Nanobody variants against a Rhodoblastus histidine phosphatase family protein

Target, a histidine phosphatase family protein from Rhodoblastus: MSRQLLLLRHAKSSWDEPDLSDHERPLAKRGRKAGALLREFFRAEAIRPDLVLVSSAKRALETLDALNPWASPPPVEILPALYHAAPETILETIRAAPGSARILLVIAHNPGLHDFALRLSGASNAAPARRMAEAYPTGALAQFELDRPWAELELNGGKLTRFVTPKELSAMERAP

Starting nanobody binder, numbered sequentially rather than by an antibody scheme: EVQLVESGGGLVQAGGSLRLSCVASGIILSDHDMAWYRQPPGNERDWVATIVGDNTNYADSVKGRFTVSRDNAKNTLYLQMNSLEPEDTATYYCWDDDTNIWGQGTLVTVSS

Here is the predicted structure of the unmutated complex.
């Protein structure tokens, strides 16, 4: 039974309030716009997560909020362990997901998210993999297909099917 | 080719200070979002500090003791570490968010 894994880097955060801790920095306006673009992408591609794992950082929670409304709101697990998590921690967090979840959305931070995504994809020269290897900007989304249960997920075990950025999504909106 | 080279690590007594440097080549450092990470012996890399334009932020464990800055003329990122404690012992890395390139690291050992 195939599964999908969606790896979303939180959207652009604000620096307007210098007294806030890093954990409490919210999205910038640009970040909220990126969230709206991602929401429309999820709708257009009929991507409906059935579980969300999200960092406790405010910018990650607000990224998730910017994807509202959902046709069928997924359950959400807010995980402090995903805040600035290493790729190994991200892997173990995904391995702990319930076996009933088929489409898992993870919202986290670089470099751990980027490094995990690269390691999960393994060696590939396909265009999405090359673009992902070059950069994983705020609001970028990687979509993987998996053929193993979450508990058995190994590095090099994912097939990267899409990699999209808010810049690319914004350009598609403006195309004639 | 993008390269980041850290230096300035060494052995220091608790309460002491060190300044780490990260010299960048292949990028204009001031155009990139940069961070410092550290890896304590036997542990994963931990976030230390971030610099985005003129904005900086710090992990709670180092706030008030560490300062990130840069010298654009030298294309160099700095981490000034004051009031060092034994738990600050780690290999320190600079990281370029825009390219996902790491330096090779510089070891800091803080003795009690």
């Amino acid at each position: 039974m195939s599964r999908q894994l969606l790896l979303l880097r939180h959207a652009k955060s604000s620096w307007d309030e210098p007294d806030l801790s890093d954990h409490e920095r919210p999205l910038a306006k640009r970040g909220r716009k990126a969230g709206a673009l991602l929401r429309e992408f999820f709708r257009a591609e009929a991507i409906r997560p059935d579980l969300v794992l999200v960092s406790s950082a405010k910018r990650a929670l607000e990224t998730l909020d910017a994807l509202n409304p959902w046709a069928s709101p997924p359950p959400v697990e807010i995980l402090p362990a995903l805040y600035h998590a290493a790729p190994e921690t991200i892997l173990e967090t995904i391995r702990a997901a319930p076996g009933s979840a088929r489409i898992l959305l993870v919202i986290a931070h670089n470099p751990g998210l980027h490094d995990f995504a690269l390691r999960l994809s393994g060696a590939s020269n396909a265009a999405p993999a090359r673009r992902m290897a070059e950069a994983y900007p705020t609001g970028a989304l990687a979509q993987f297909e998996l053929d193993r249960p979450w508990a058995e997920l190994e590095l090099n075990g994912g097939k990267l099917t899409r990699f999209v950025t808010p810049k690319e999504l914004s350009a598609m909106e403006r195309a004639p | 080719e993008v390269q980041l080279v850290e230096s300035g690590g060494g052995l220091v007594q608790a309460g002491g200070s060190l300044r780490l440097s990260c010299v960048a080549s292949g990028i204009i450092l001031s155009d990139h979002d940069m961070a410092w990470y550290r890896q304590p012996p036997g542990n994963e890399r931990d976030w230390v500090a971030t610099i985005v334009g003129d904005n900086t932020n710090y992990a709670d464990s180092v706030k008030g003791r560490f300062t990130v800055s840069r010298d654009n003329a030298k294309n160099t990122l700095y981490l000034q570490m004051n009031s060092l404690e034994p738990e600050d012992t780690a290999t320190y890395y600079c990281w370029d968010d825009d390219t996902n390139i790491w330096g090779q690291g510089t070891l800091v050992t803080v003795s009690s």

All structures and binding effects described here are computed, and none has been measured.

N55Y, in the binder's CDR2, is predicted to weaken binding greatly relative to the starting design, the first baseline. Both asparagine and tyrosine lie against target Trp15. The larger ring finds no new partner in this setting, though that alone does not explain the loss.

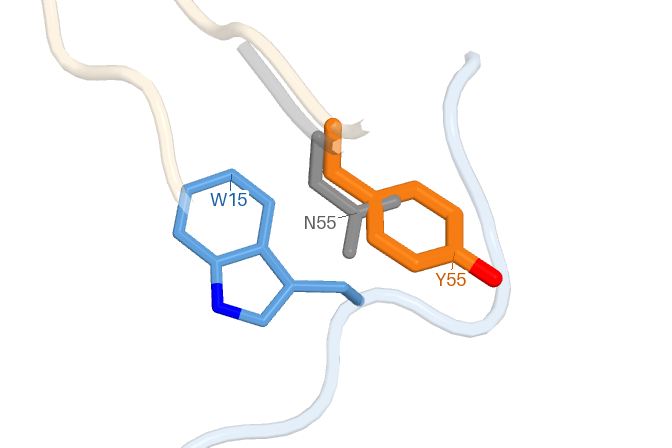
N55Y beside target Trp15, with the old side chain in gray, the new one in orange and the target in blue. In every panel, a dashed line is a polar contact in that particular model; the text counts only contacts that most of the models share.

V52K, also in CDR2, is computed to be unfavorable. Lysine keeps valine's contact with target Trp15 but brings a positive charge near target Lys12, and the salt bridge from binder Asp33 to Lys12 disappears. Repulsion between the lysines is a likely cause.

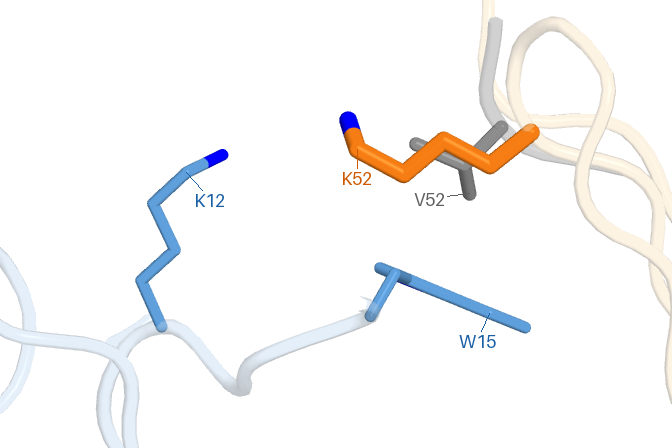
V52K with target Lys12 and Trp15.

N55S/N100S underperforms badly in silico. In the baseline, binder Asn55 touches target Trp15, while Asn100 in CDR3 rests on target His114 and hydrogen-bonds to Asp115. The variant cannot be placed reliably on the target, so its contacts are unknown, and this result alone singles out neither swap.

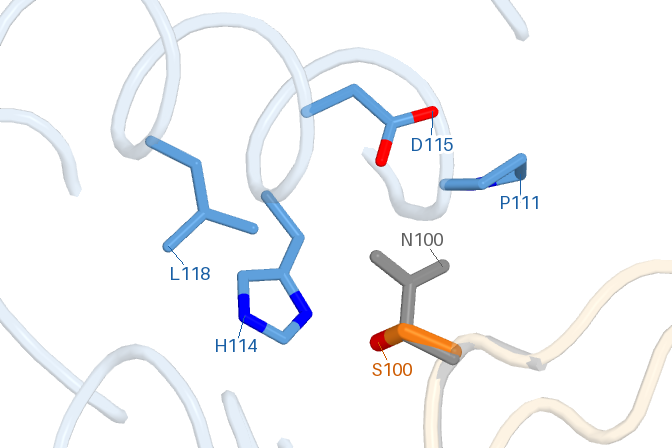
N100S, with the variant overlaid on the baseline pose, near target Pro111, His114, Asp115 and Leu118.

N55S/D98E leaves predicted binding about the same, and the baseline stays. Serine still meets target Trp15, and either acid at CDR3 position 98 only grazes target Glu134 and Ala135. Binder Asn57 gains a hydrogen bond to the backbone of target Leu20. Since Ser55 is tolerated here, N100S becomes the likelier cause of the previous loss, though it is not tested alone.

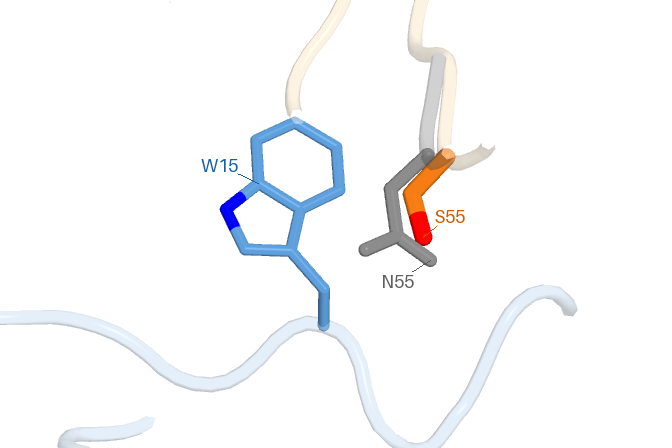
N55S beside target Trp15.

D97E, in CDR3, is far inferior by the score. Both acids form a salt bridge with target Arg9, so the contacts do not account for the drop. Glutamate is one methylene longer, and the site may suit only the shorter reach of aspartate.

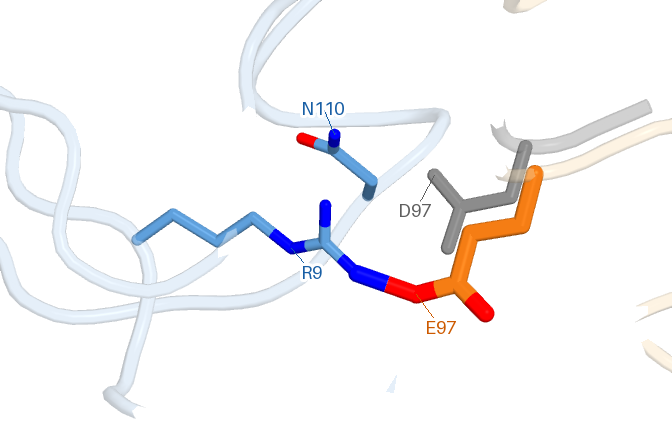
D97E with target Arg9 and Asn110.

The CDR2 pair N55P/N57Q is computed to be strongly unfavorable. Both original asparagines lie on target Trp15, and binder Asn57 also meets target Asp22. The variant has no dependable pose. Proline may restrict the loop's backbone, but its effect cannot be separated from that of the longer glutamine.

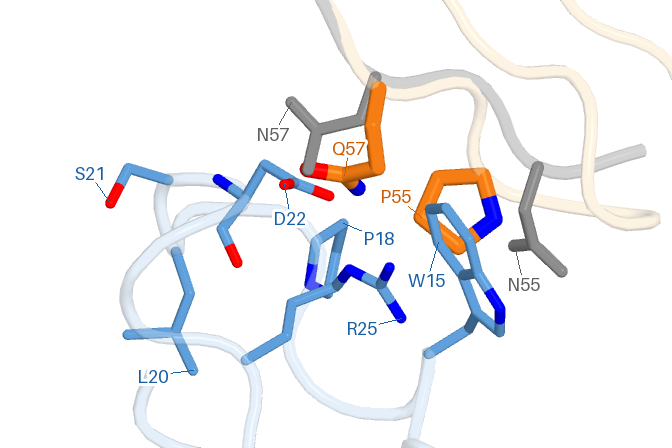
N55P/N57Q overlaid on the baseline pose, with target Trp15, Pro18, Leu20, Ser21, Asp22 and Arg25.

N55R is predicted to weaken binding. Arginine sits against target Trp15 as asparagine does, adding length and charge without gaining a salt bridge or hydrogen bond. The contacts show no clear cause for the loss.

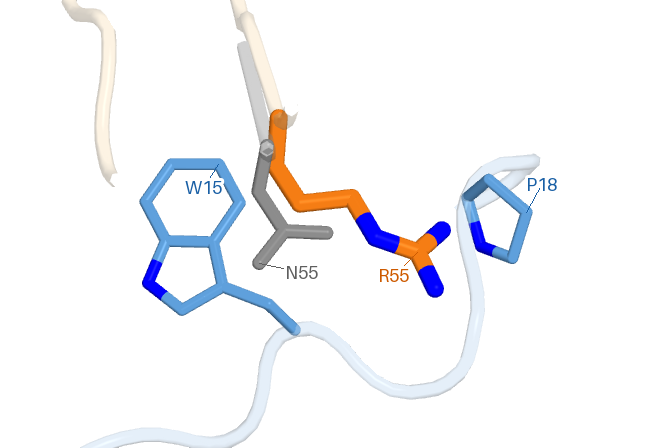
N55R with target Trp15 and Pro18.

V52H outperforms the starting design in silico and becomes the baseline. Histidine keeps the contact with target Trp15, and binder Asn57 gains a hydrogen bond to the backbone of target Leu20. That bond also appears in the neutral N55S/D98E variant, so the benefit more plausibly comes from a flat, polar, mostly uncharged ring fitting against the tryptophan.

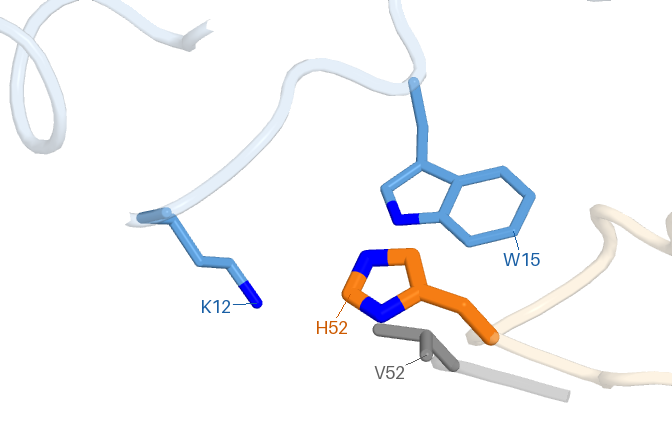
V52H with target Lys12 and Trp15.

With T50V/H52L, predicted binding weakens sharply. Binder Thr50 and His52, both in CDR2, touch target Trp15 in the baseline, and the swaps replace their polar groups with hydrocarbon. The variant's placement is too uncertain to show what becomes of those contacts.

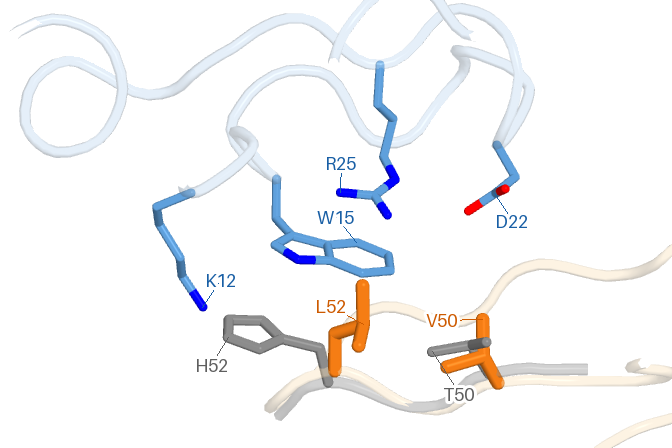
T50V/H52L overlaid on the baseline pose, with target Lys12, Trp15, Asp22 and Arg25.

N57Y is computed to be favorable and joins His52 in the baseline. Tyrosine gives up asparagine's hydrogen bond to the target Leu20 backbone, but keeps target Trp15 and Asp22 and extends to Ser21 and Arg25. Binder Asn55 trades packing on Trp15 for a hydrogen bond to its backbone, and framework Glu44 comes against target Glu88. Binder Thr50 leaves Trp15, and binder Asp33 loses its salt bridge to target Lys12. Wider coverage of the target loop seems to outweigh these losses.

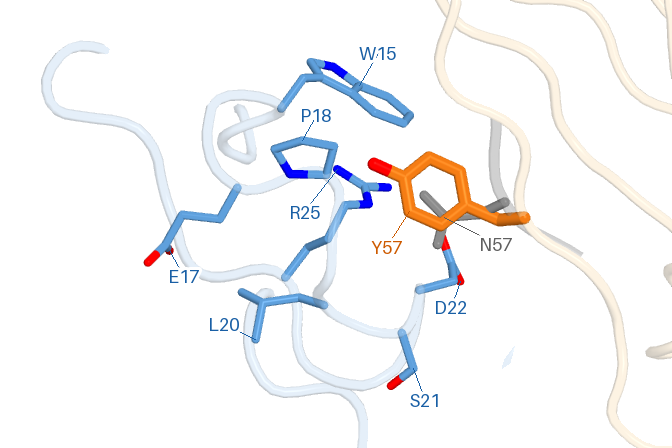
N57Y along the target loop that includes Trp15, Ser21, Asp22 and Arg25.

Y57G is inferior to this baseline by the score. Glycine only brushes target Trp15 and leaves Ser21, Asp22 and Arg25 behind. Binder Thr50 and Asn55 settle back onto Trp15, Asn55 loses its backbone hydrogen bond, and binder Glu44 no longer packs against target Glu88. The likely cost is that nothing replaces the ring on the loop.

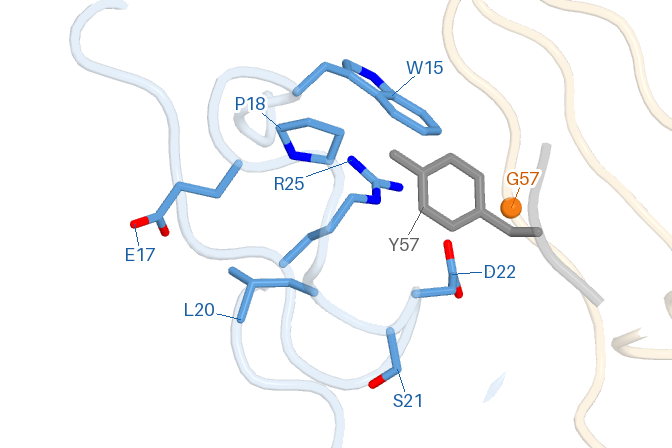
Y57G with target residues including Trp15, Ser21, Asp22 and Arg25.

G53R is computed to be roughly neutral and is not carried forward. Neither glycine nor arginine at this CDR2 position keeps a lasting contact with the target, which probably explains why so large a change matters so little.

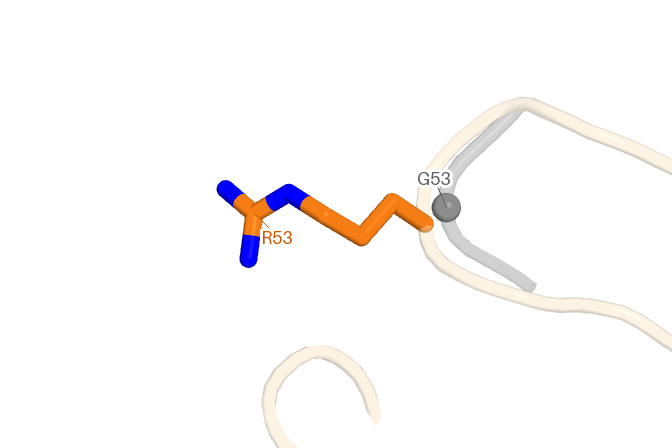
G53R, with no target residue near enough to be drawn.

Y57R performs about level with the baseline in silico, so Tyr57 stays. Arginine lies along target Trp15, Pro18 and Asp22 and hydrogen-bonds to the backbone of Glu17 and Leu20, but drops Ser21 and puts its charge near target Arg25. Binder Thr50 and Asn55 regain packing on Trp15, while Asn55 loses its backbone bond. The gains and penalties appear to cancel.

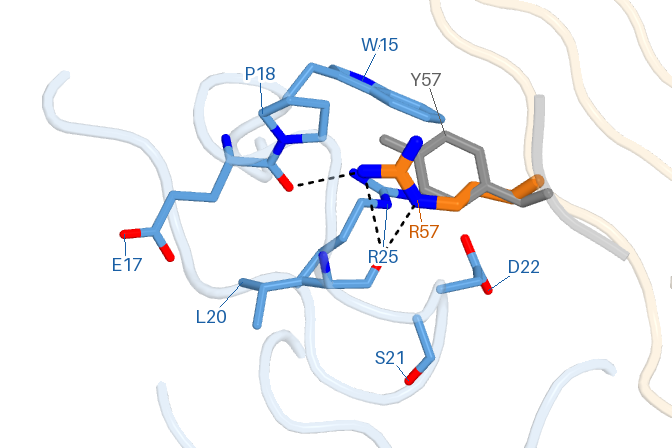
Y57R with target residues including Trp15, Glu17, Pro18, Leu20, Asp22 and Arg25.

H52L alone is predicted to weaken binding greatly. In the current baseline, histidine both packs against target Trp15 and hydrogen-bonds to it, whereas leucine only packs. Binder Tyr57 also loses Trp15, and the return of the salt bridge between binder Asp33 and target Lys12 does not compensate. The site seems to favor histidine's shape and polarity over plain hydrophobic bulk, which could also explain the T50V/H52L result.

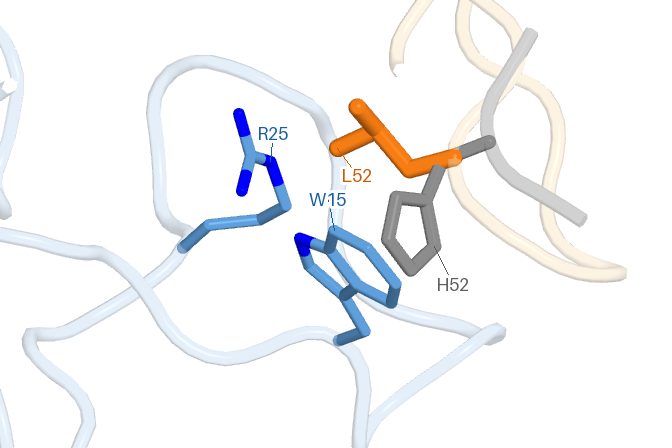
H52L with target Trp15 and Arg25.

N55Y/Y57G is predicted to strengthen binding, and both swaps enter the baseline. Where Asn55 hydrogen-bonds to the target Trp15 backbone, Tyr55 covers target Trp15, Pro18 and Arg25 and hydrogen-bonds to the backbone of Leu20 and Asp22. Gly57 has no persistent contact, and binder Thr50 returns to Trp15. Each swap is unfavorable alone, N55Y in the starting design and Y57G in the previous baseline. A reasonable inference is that removing the side chain at 57 lets Tyr55 reach into the loop, although His52, absent from the first variant, may also help.

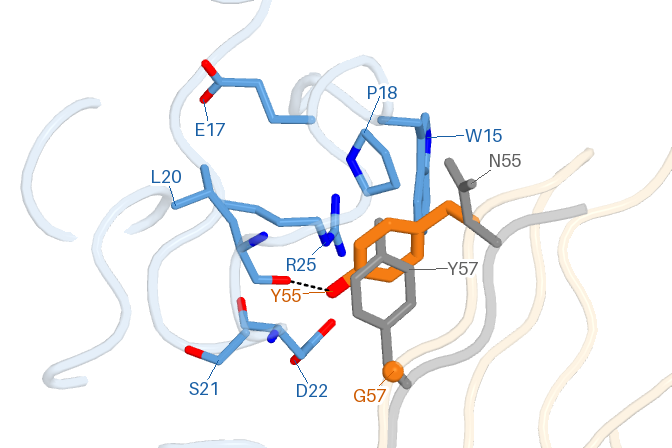
N55Y/Y57G with target residues including Trp15, Pro18, Leu20, Asp22 and Arg25.

Y55S underperforms the new baseline by a wide margin in silico. Serine retains target Trp15 but loses Pro18, Arg25 and the backbone bonds to Leu20 and Asp22, while binder Asp33 regains its salt bridge to target Lys12. Serine also has a hydroxyl, but is presumably too short to deliver it to the same place.

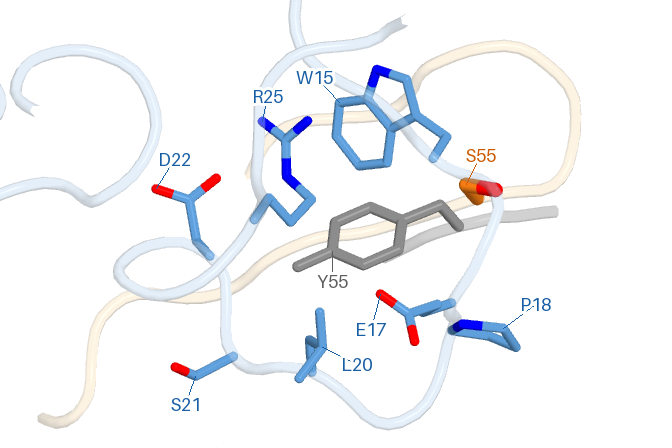
Y55S with target residues including Trp15, Pro18, Leu20, Asp22 and Arg25.

Y55H is computed to be highly unfavorable. Histidine rests on target Trp15 and hydrogen-bonds to its backbone, yet misses the rest of the loop that tyrosine engages. Binder Asn100 recovers its hydrogen bond to target Asp115 without making up the difference. An aromatic ring alone thus seems insufficient without tyrosine's length and hydroxyl.

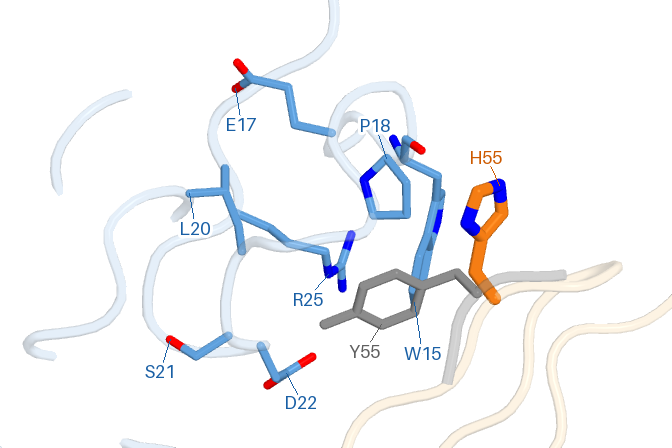
Y55H with target residues including Trp15, Pro18, Leu20, Asp22 and Arg25.

H52T/Y55S is far inferior by the score. Both smaller residues still touch target Trp15, but tyrosine's wider loop contacts are gone. Elsewhere the changes look helpful: binder Asp33 pairs with target Lys12, binder Asn100 bonds to target Asp115, and binder Glu44 escapes the like charge of target Glu88. Y55S alone already causes a large loss, so the effect of Thr52 is unresolved.

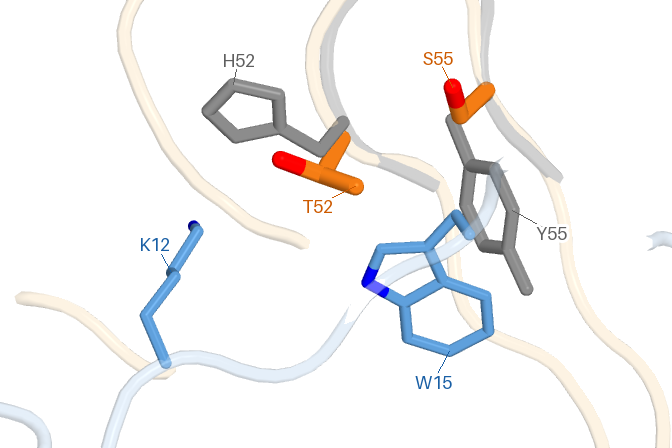
H52T/Y55S, with the baseline binder overlaid on the variant's pose, beside target Lys12 and Trp15.

The best design overall carries V52H/N55Y/N57G, has a confidently modelled interface, and is predicted to bind far more strongly than the starting nanobody.

Final sequence: EVQLVESGGGLVQAGGSLRLSCVASGIILSDHDMAWYRQPPGNERDWVATIHGDYTGYADSVKGRFTVSRDNAKNTLYLQMNSLEPEDTATYYCWDDDTNIWGQGTLVTVSS

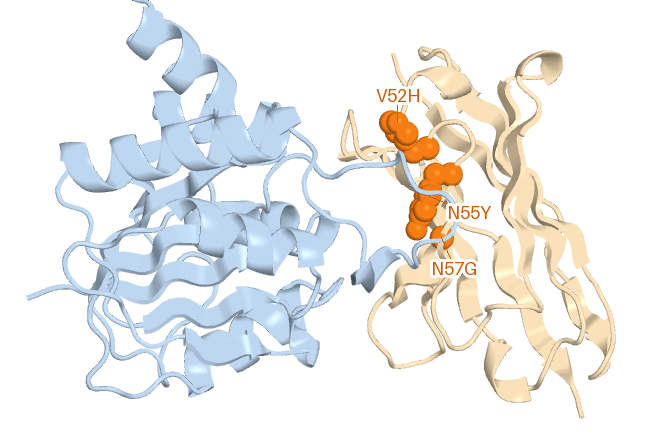
The final complex, with the target in pale blue, the binder in pale orange and the side chains that differ from the start as orange spheres.

The predictions favor a binder whose CDR2 surrounds target Trp15 and covers the loop running to Arg25. That means histidine at binder position 52, Thr50 alongside it, and a tyrosine that reaches the loop. The best arrangement is Tyr55, hydrogen-bonded to the target backbone, together with glycine at 57. Tyrosine or arginine at 57 with Asn55 is a lesser alternative, so these positions are best chosen together.

In CDR3, the predictions favor the short acid Asp97 against target Arg9 and, less certainly, keeping Asn100 against target His114. The remaining contacts come from binder residues that are never varied: Tyr37, Trp95 and Trp102 around target Pro111, Trp47 on target Asp22 and His84, and Glu44 by target Ala86, Glu88 and Thr89.

The predictions disfavor lysine or leucine at binder position 52, glutamate at 97, shrinking Tyr55, and glycine at 57 without Tyr55 to cover the loop. They give little reason to protect the salt bridge from binder Asp33 to target Lys12 at the expense of loop contacts, since the final design lacks it and several much poorer variants have it.